Ranking nanobody mutants against the kinase BtrW

A phenylalanine projects from a helix of the serine/threonine-protein kinase BtrW, with glutamates and a leucine close by. It marks the site that this nanobody is designed to cover.

Target sequence: MPIVCVDAVKENLPNVIEFATKTLGENADGKLIFELELICEEVFVNICNYAYGENVGKAEIEVSKLSDSIVIKFIDSGKKFNPLEIAEPNIHAPLEERSIGGLGIFMTKKLSDALSYERSNGKNIFTITKNF

Starting nanobody sequence: ELQLVESGGGLVQAGGSLTVSCAASGFPVDSVFTGWSRQAPGKERELVAGIFPSGRLFYADTVKGRFTISRDNAKNTLYLQMNSLKPEDTAMYYCARLAPGPTVDPPYEMYWGQGTQVTVSG

A model of the two together, with the target as the first chain:
Amino acid sequence: MPIVCVDAVKENLPNVIEFATKTLGENADGKLIFELELICEEVFVNICNYAYGENVGKAEIEVSKLSDSIVIKFIDSGKKFNPLEIAEPNIHAPLEERSIGGLGIFMTKKLSDALSYERSNGKNIFTITKNF
Amino acid sequence: ELQLVESGGGLVQAGGSLTVSCAASGFPVDSVFTGWSRQAPGKERELVAGIFPSGRLFYADTVKGRFTISRDNAKNTLYLQMNSLKPEDTAMYYCARLAPGPTVDPPYEMYWGQGTQVTVSG
Repeated sequence: MPIVCVDAVKENLPNVIEFATKTLGENADGKLIFELELICEEVFVNICNYAYGENVGKAEIEVSKLSDSIVIKFIDSGKKFNPLEIAEPNIHAPLEERSIGGLGIFMTKKLSDALSYERSNGKNIFTITKNF
Repeated sequence: ELQLVESGGGLVQAGGSLTVSCAASGFPVDSVFTGWSRQAPGKERELVAGIFPSGRLFYADTVKGRFTISRDNAKNTLYLQMNSLKPEDTAMYYCARLAPGPTVDPPYEMYWGQGTQVTVSG
């Protein structure tokens, strides 16, 4: 079961994305890679910004490739935080009036084929599934 | 007011170089995925390069190694340096910003400016 553990700092985002995209293999669709990058950007940066306050903690990223999907778990030991509760932007407003607040979690929800949040044993566990 | 204003397009010979720029206003250029799309006549718009808020870079395979995207956060400006240009790079180049969209796939739209024409003669 491939897993990587990094300090939850934004400077480690490239390592997280490389780990996830490497698990997909060399033939991964460019659209899939771009969409996974959007998801990883949002989820990992949220851990960096919110899980540990001003302290540096750890994030564990577990990636599984199934025959037609990839499953990514983002695990931290920070304070309880469910990103699925973040307010979404108004997508019915004219494009130039749409706020950027909540855009990242909106994109994560819409780009994922399944997602879930669990708080267990002092850990936040955020799981996404992306079909390909 | 949200605006994206492209400039720097022009006519260039194959093998040549050109830099286009995009002045952004109404949002910080480093707060959202921004980039460059292009549309050749009779073709669909294609995202060719982008920068994530973190600074991570995206390039389409067709331009990788030849194009370099960058941003200047103090000037709120996005740049695309295009080297080793080919006739097939001829297109209207649009500065683009990601926005949430109403569709399911993809669930996003790109907000973009009026574009700047790049023409590569052989």

All structures here are computed, and every change in binding is a prediction of how good the modelled interface is, with nothing measured. Numbering runs sequentially along each chain and follows no antibody scheme. Each mutant carries a substitution in the nanobody and is compared with the parent sequence, the best design up to that point.

What does F58R do in CDR2?

Prediction: The mutant ranks far better and becomes the parent sequence. The phenylalanine lies against target F34. Arginine keeps that contact and adds a salt bridge to target E37, so its long stem and charged tip probably suit a spot where aromatic and acidic side chains meet.

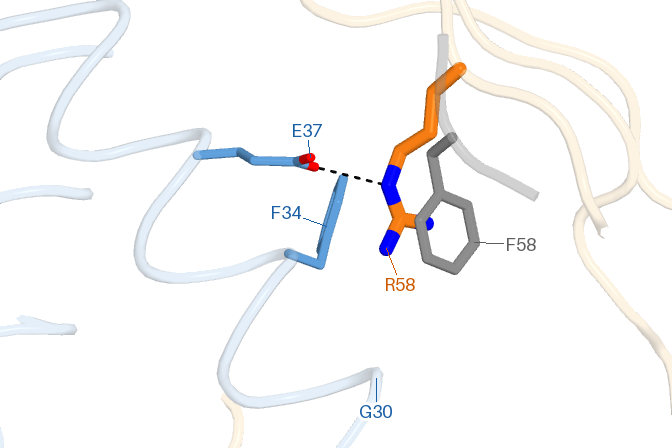
F58R, with the old side chain in gray, the new one in orange and target G30, F34 and E37 in blue. The close-ups each come from a single predicted structure, whose polar contacts are dashed; only those that persist from model to model count as bonds in the text.

How does F52K fare in the same loop?

Prediction: It ranks far worse. The phenylalanine ring spans target F34, E37, L38 and E41. With lysine, the nanobody cannot be placed reliably, which suggests that a positive charge near the glutamates cannot replace the ring.

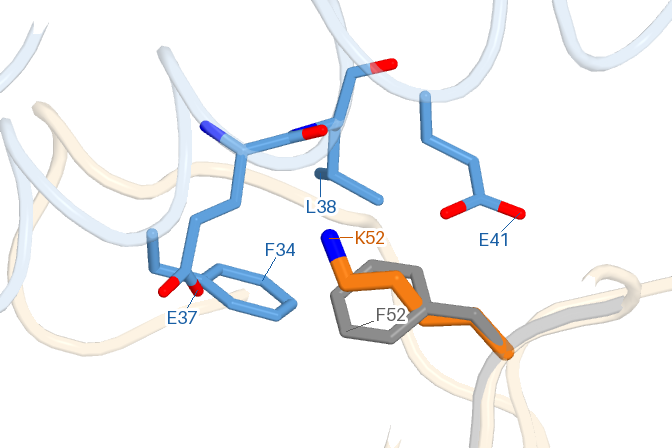
F52K laid onto the parent's pose, beside target F34, E37, L38 and E41.

What follows from P107E in CDR3?

Prediction: The ranking barely moves, and proline stays. Proline rests against target K110 and L111, whereas glutamate meets target F34. Binder P106 also comes against target F34 and L38, so the loop may be trading one set of contacts for a comparable one.

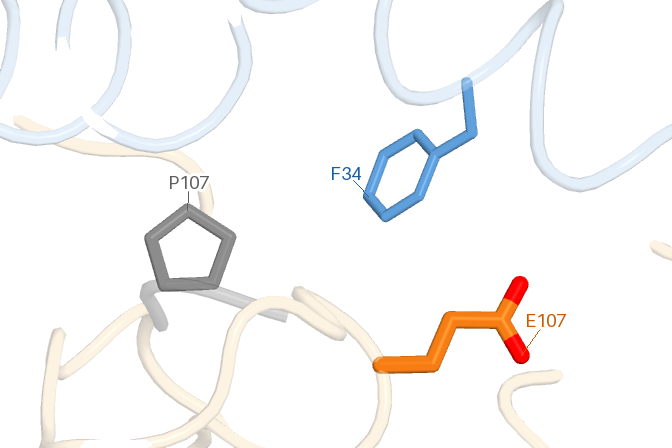
P107E near target F34, with the old binder laid onto the new pose.

What is the effect of R56Y in CDR2?

Prediction: The modelled interface improves, and Y56 is carried forward. Arginine touches target I17 and forms a salt bridge with target E37. Tyrosine still touches both, exchanges the salt bridge for a hydrogen bond and reaches target P14. Its ring seems to cover this nonpolar patch better while keeping a polar link to the glutamate. Elsewhere, binder L2 gains contact with target L95, while binder V32 and P100 lose target L103 and I91, respectively.

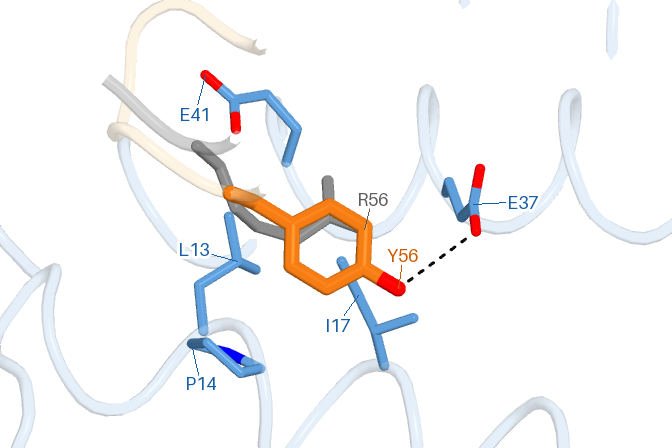
R56Y among target L13, P14, I17, E37 and E41.

How does A99D in CDR3 compare?

Prediction: It ranks about the same and is not kept. Alanine and aspartate both only graze target L95 and R98, and the new acid forms no salt bridge with that arginine.

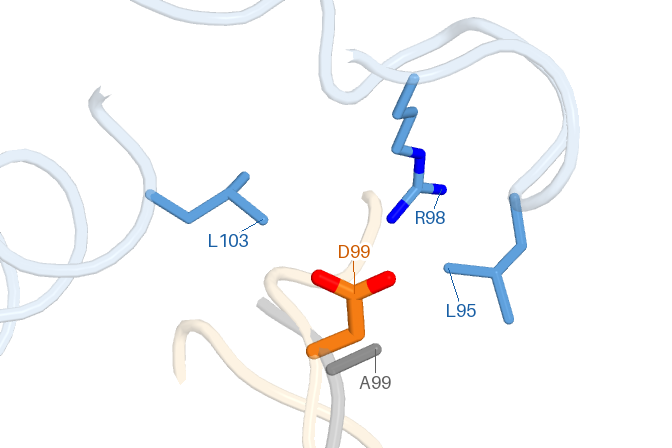
A99D beside target L95, R98 and L103.

What happens with Y56I?

Prediction: The modelled interface deteriorates sharply. Isoleucine sits against target L13, P14 and I17, but gives up tyrosine's contact and hydrogen bond with target E37. Covering the nonpolar patch alone appears to be insufficient.

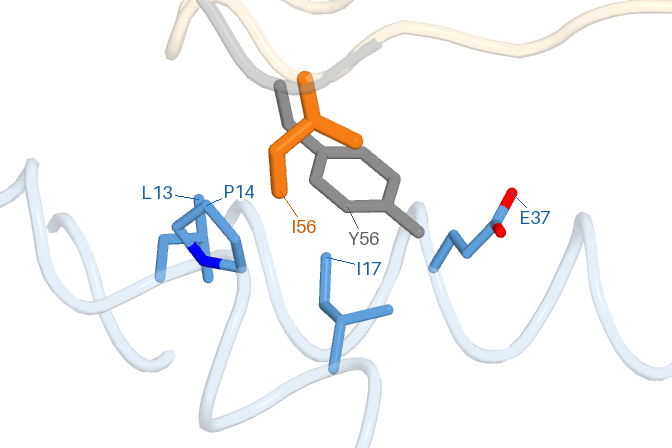
Y56I with target L13, P14, I17 and E37.

Where does M110W in CDR3 rank?

Prediction: About level with the parent sequence, which keeps its methionine. That residue has no lasting contact with the target, while tryptophan reaches target F34. The contacts do not explain why this addition brings no gain.

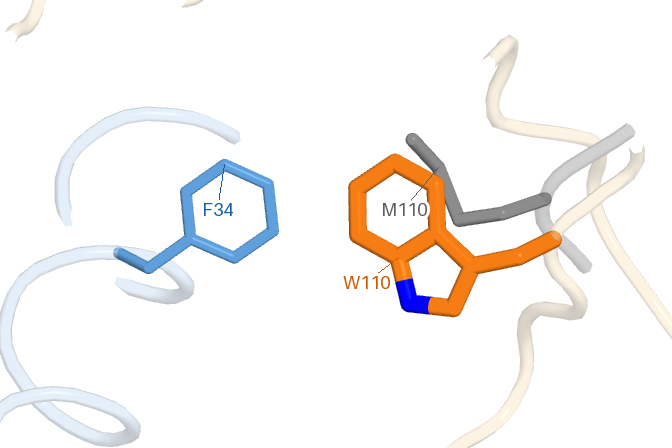
M110W next to target F34.

What does P106T change in CDR3?

Prediction: The ranking is essentially unchanged, and the substitution is left behind. Proline makes no consistent contact, whereas threonine forms a backbone hydrogen bond with target K110, and binder A99 meets target L95. Binder D105 loses both its salt bridge to target K31 and its unfavorable approach to target E35. These shifts may cancel out.

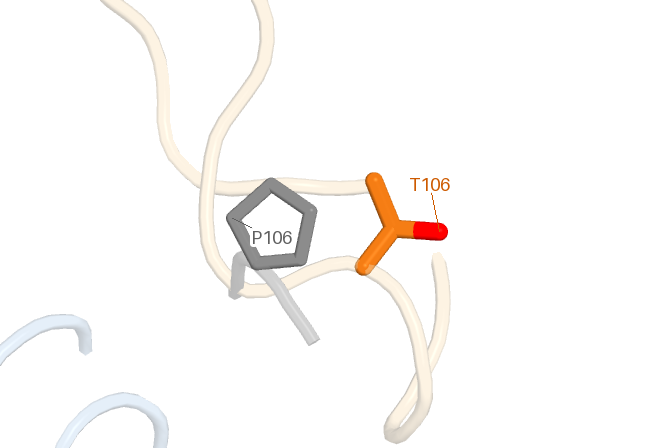
P106T, with the old binder laid onto the new pose and no target residue near enough to draw.

How does the interface respond to F33S in CDR1?

Prediction: It holds roughly steady, and the parent sequence stands. The binder's phenylalanine leans on target F34, while serine only brushes target L38. This ring apparently contributes little, perhaps because other binder residues also cover target F34.

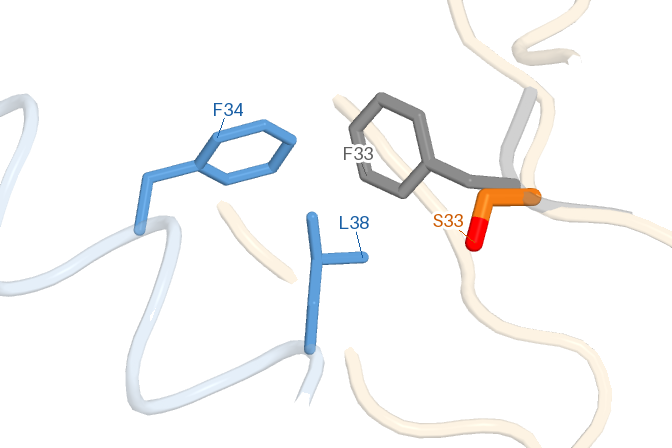
F33S beside target F34 and L38.

What comes of Y56V?

Prediction: This mutant ranks far worse. Valine touches target L13 and P14 but loses target I17 and E37. As with isoleucine, the likely problem is a branched, nonpolar side chain that cannot bond to the glutamate as tyrosine and arginine do.

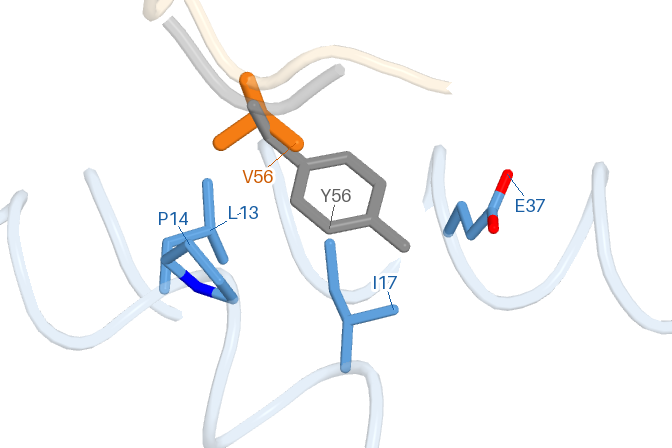
Y56V with target L13, P14, I17 and E37.

How does Y108L fare in CDR3?

Prediction: It ranks better, and L108 joins the parent sequence. Tyrosine lies against target F34 and L38, while leucine settles against target E35 and L111. Binder V32, A99 and P102 gain contacts with target L103, L95 and I91, respectively. Binder D105 leaves target K31 and E35, and binder P107 leaves target L111. The smaller side chain may let CDR3 sit better across the nonpolar surface.

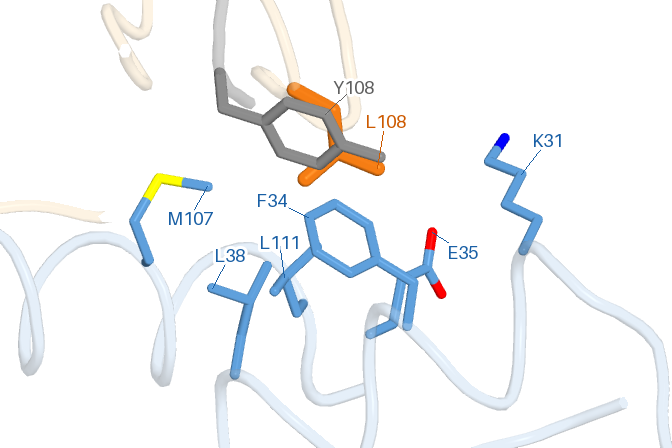
Y108L among target K31, F34, E35, L38, M107 and L111.

What does R97K do at the base of CDR3?

Prediction: The modelled interface deteriorates. Arginine rests on target L95, but lysine finds no stable partner. Binder V32, Y56 and P102 also lose target L103, L13 and H92, respectively. Since the charge is preserved, arginine's reach and flat tip probably make the difference.

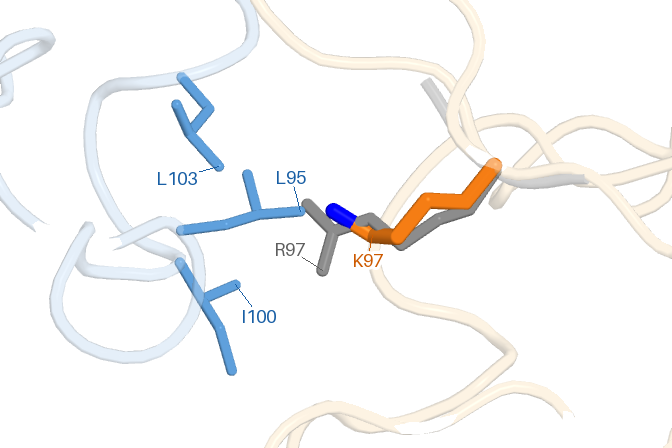
R97K near target L95, I100 and L103.

What does A99D do now that the binder carries L108?

Prediction: Here it ranks worse. Alanine now sits against target L95, and aspartate loses that contact. The hydrogen bonds from binder Y56 to target E37 and from binder P100 to target R98 also disappear. An acid seems tolerable while this position only grazes the target, but costly once it lies against a leucine.

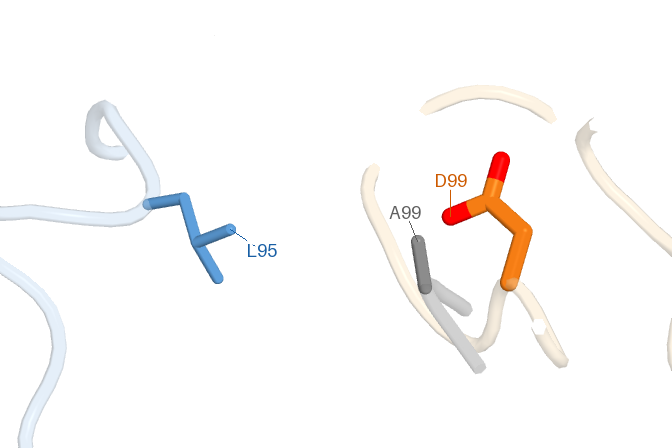
A99D next to target L95.

How does L108F compare?

Prediction: The mutant ranks worse. Phenylalanine trades target E35 and L111 for target F34, L38 and M107, much like the earlier tyrosine. The contacts that binder V32, A99 and P102 gain with leucine vanish, supporting the idea that an aromatic ring here seats the loop less well.

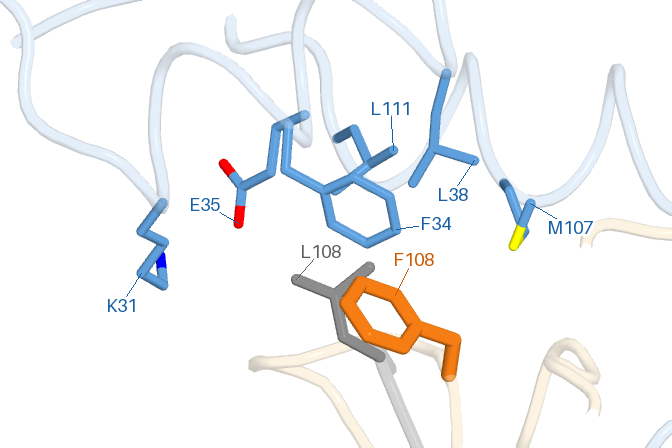
L108F among target K31, F34, E35, L38, M107 and L111.

What is the effect of F52L?

Prediction: The modelled interface deteriorates greatly. Leucine retains target E41 but loses target F34, E37 and L38, and binder Y56 no longer hydrogen-bonds to target E37. Together with the lysine result, this points to a need for a broad, flat ring.

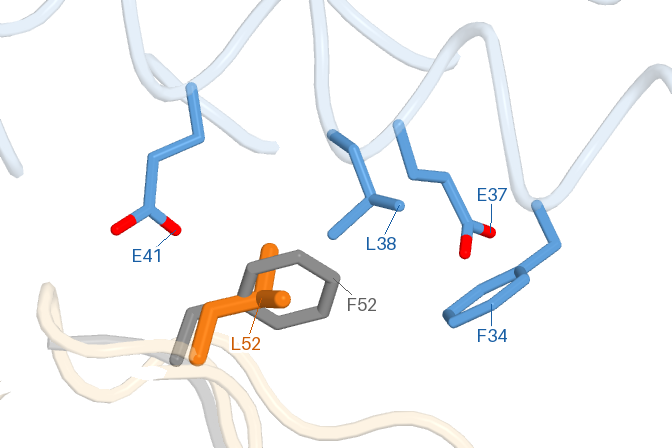
F52L beside target F34, E37, L38 and E41.

Where does P102Y in CDR3 rank?

Prediction: Worse than the parent sequence. Proline nestles against I91 and H92 in a target loop, whereas tyrosine only skims target R98. Binder S31 also loses target I100. Proline's compact ring or its restricted backbone may be what fits this loop.

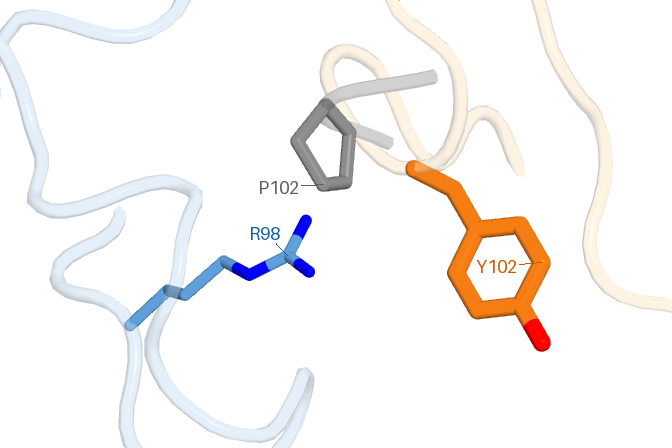
P102Y near target R98, with the old binder laid onto the new pose.

How does F52K fare alongside binder Y56 and L108?

Prediction: It again ranks far worse. The ring that covers target F34, E37, L38 and E41 is gone, and no dependable pose emerges. The substitutions elsewhere do not appear to compensate.

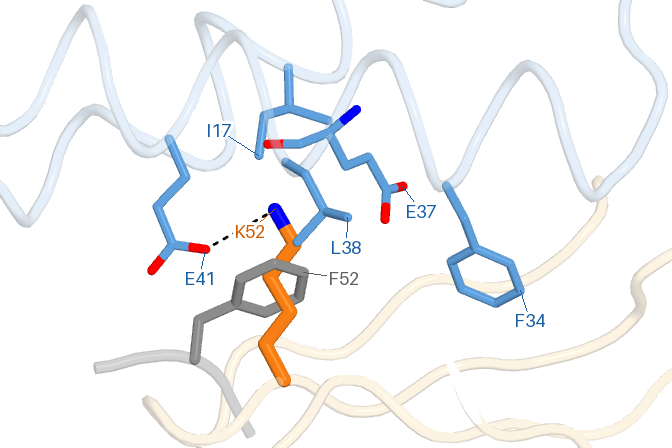
F52K with target I17, F34, E37, L38 and E41.

What happens with R58F?

Prediction: The modelled interface deteriorates steeply. Phenylalanine still meets target F34 but loses the salt bridge to target E37. In CDR3, binder P100 and P107 lose target M107, and binder P102 loses target I91. The exchange favors arginine in both directions, most plausibly because of the salt bridge.

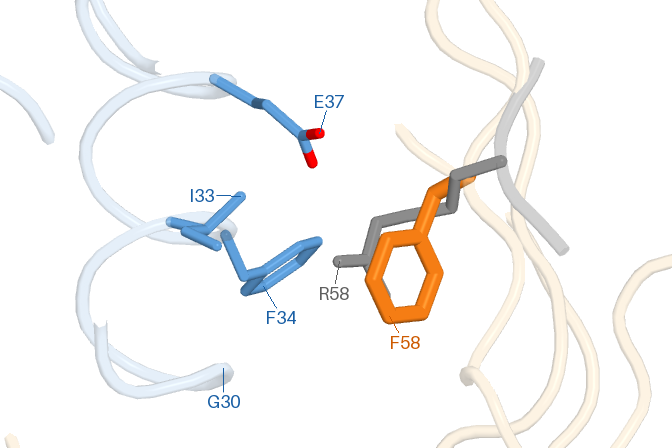
R58F beside target G30, I33, F34 and E37.

The best design overall is F58R + R56Y + Y108L. It ranks far better than the start, and its interface is predicted with confidence.

Final nanobody sequence: ELQLVESGGGLVQAGGSLTVSCAASGFPVDSVFTGWSRQAPGKERELVAGIFPSGYLRYADTVKGRFTISRDNAKNTLYLQMNSLKPEDTAMYYCARLAPGPTVDPPLEMYWGQGTQVTVSG

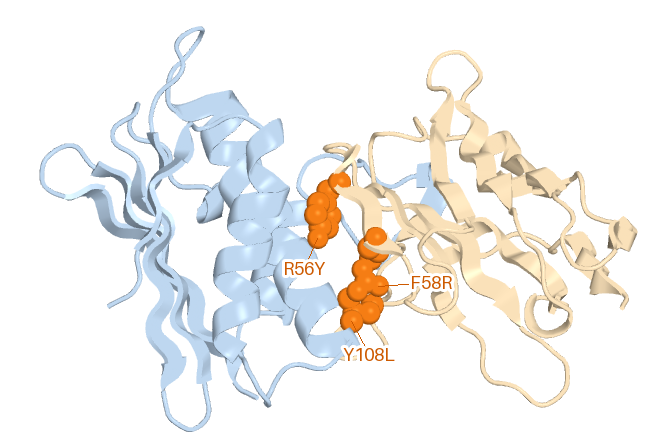
The whole final complex, with the target in pale blue, the binder in pale orange and the side chains of F58R + R56Y + Y108L as orange spheres.

What does this target want from a binder?

The predictions favor a CDR2 that combines broad side chains with polar partners along the target helix bearing F34, E37, L38 and E41. Binder position 52 does best with a phenylalanine across that helix, while binder S54, never varied here, hydrogen-bonds to target E41. Target E37 is best met by an arginine at binder position 58 and a tyrosine at 56, whose ring also covers target L13, P14 and I17.

In CDR3, the predictions favor a close fit to a largely nonpolar surface. That means binder leucine at 108 against target E35 and L111, arginine at 97 and alanine at 99 against target L95, and proline at 102 against target I91 and H92. Binder positions 33, 106, 107 and 110 tolerate the substitutions tried but gain nothing from them.

The binder residues predicted to be worth avoiding are lysine or leucine at 52, isoleucine or valine at 56, phenylalanine at 58, lysine at 97, tyrosine at 102, an aromatic ring at 108, and aspartate at 99 once that position lies against target L95.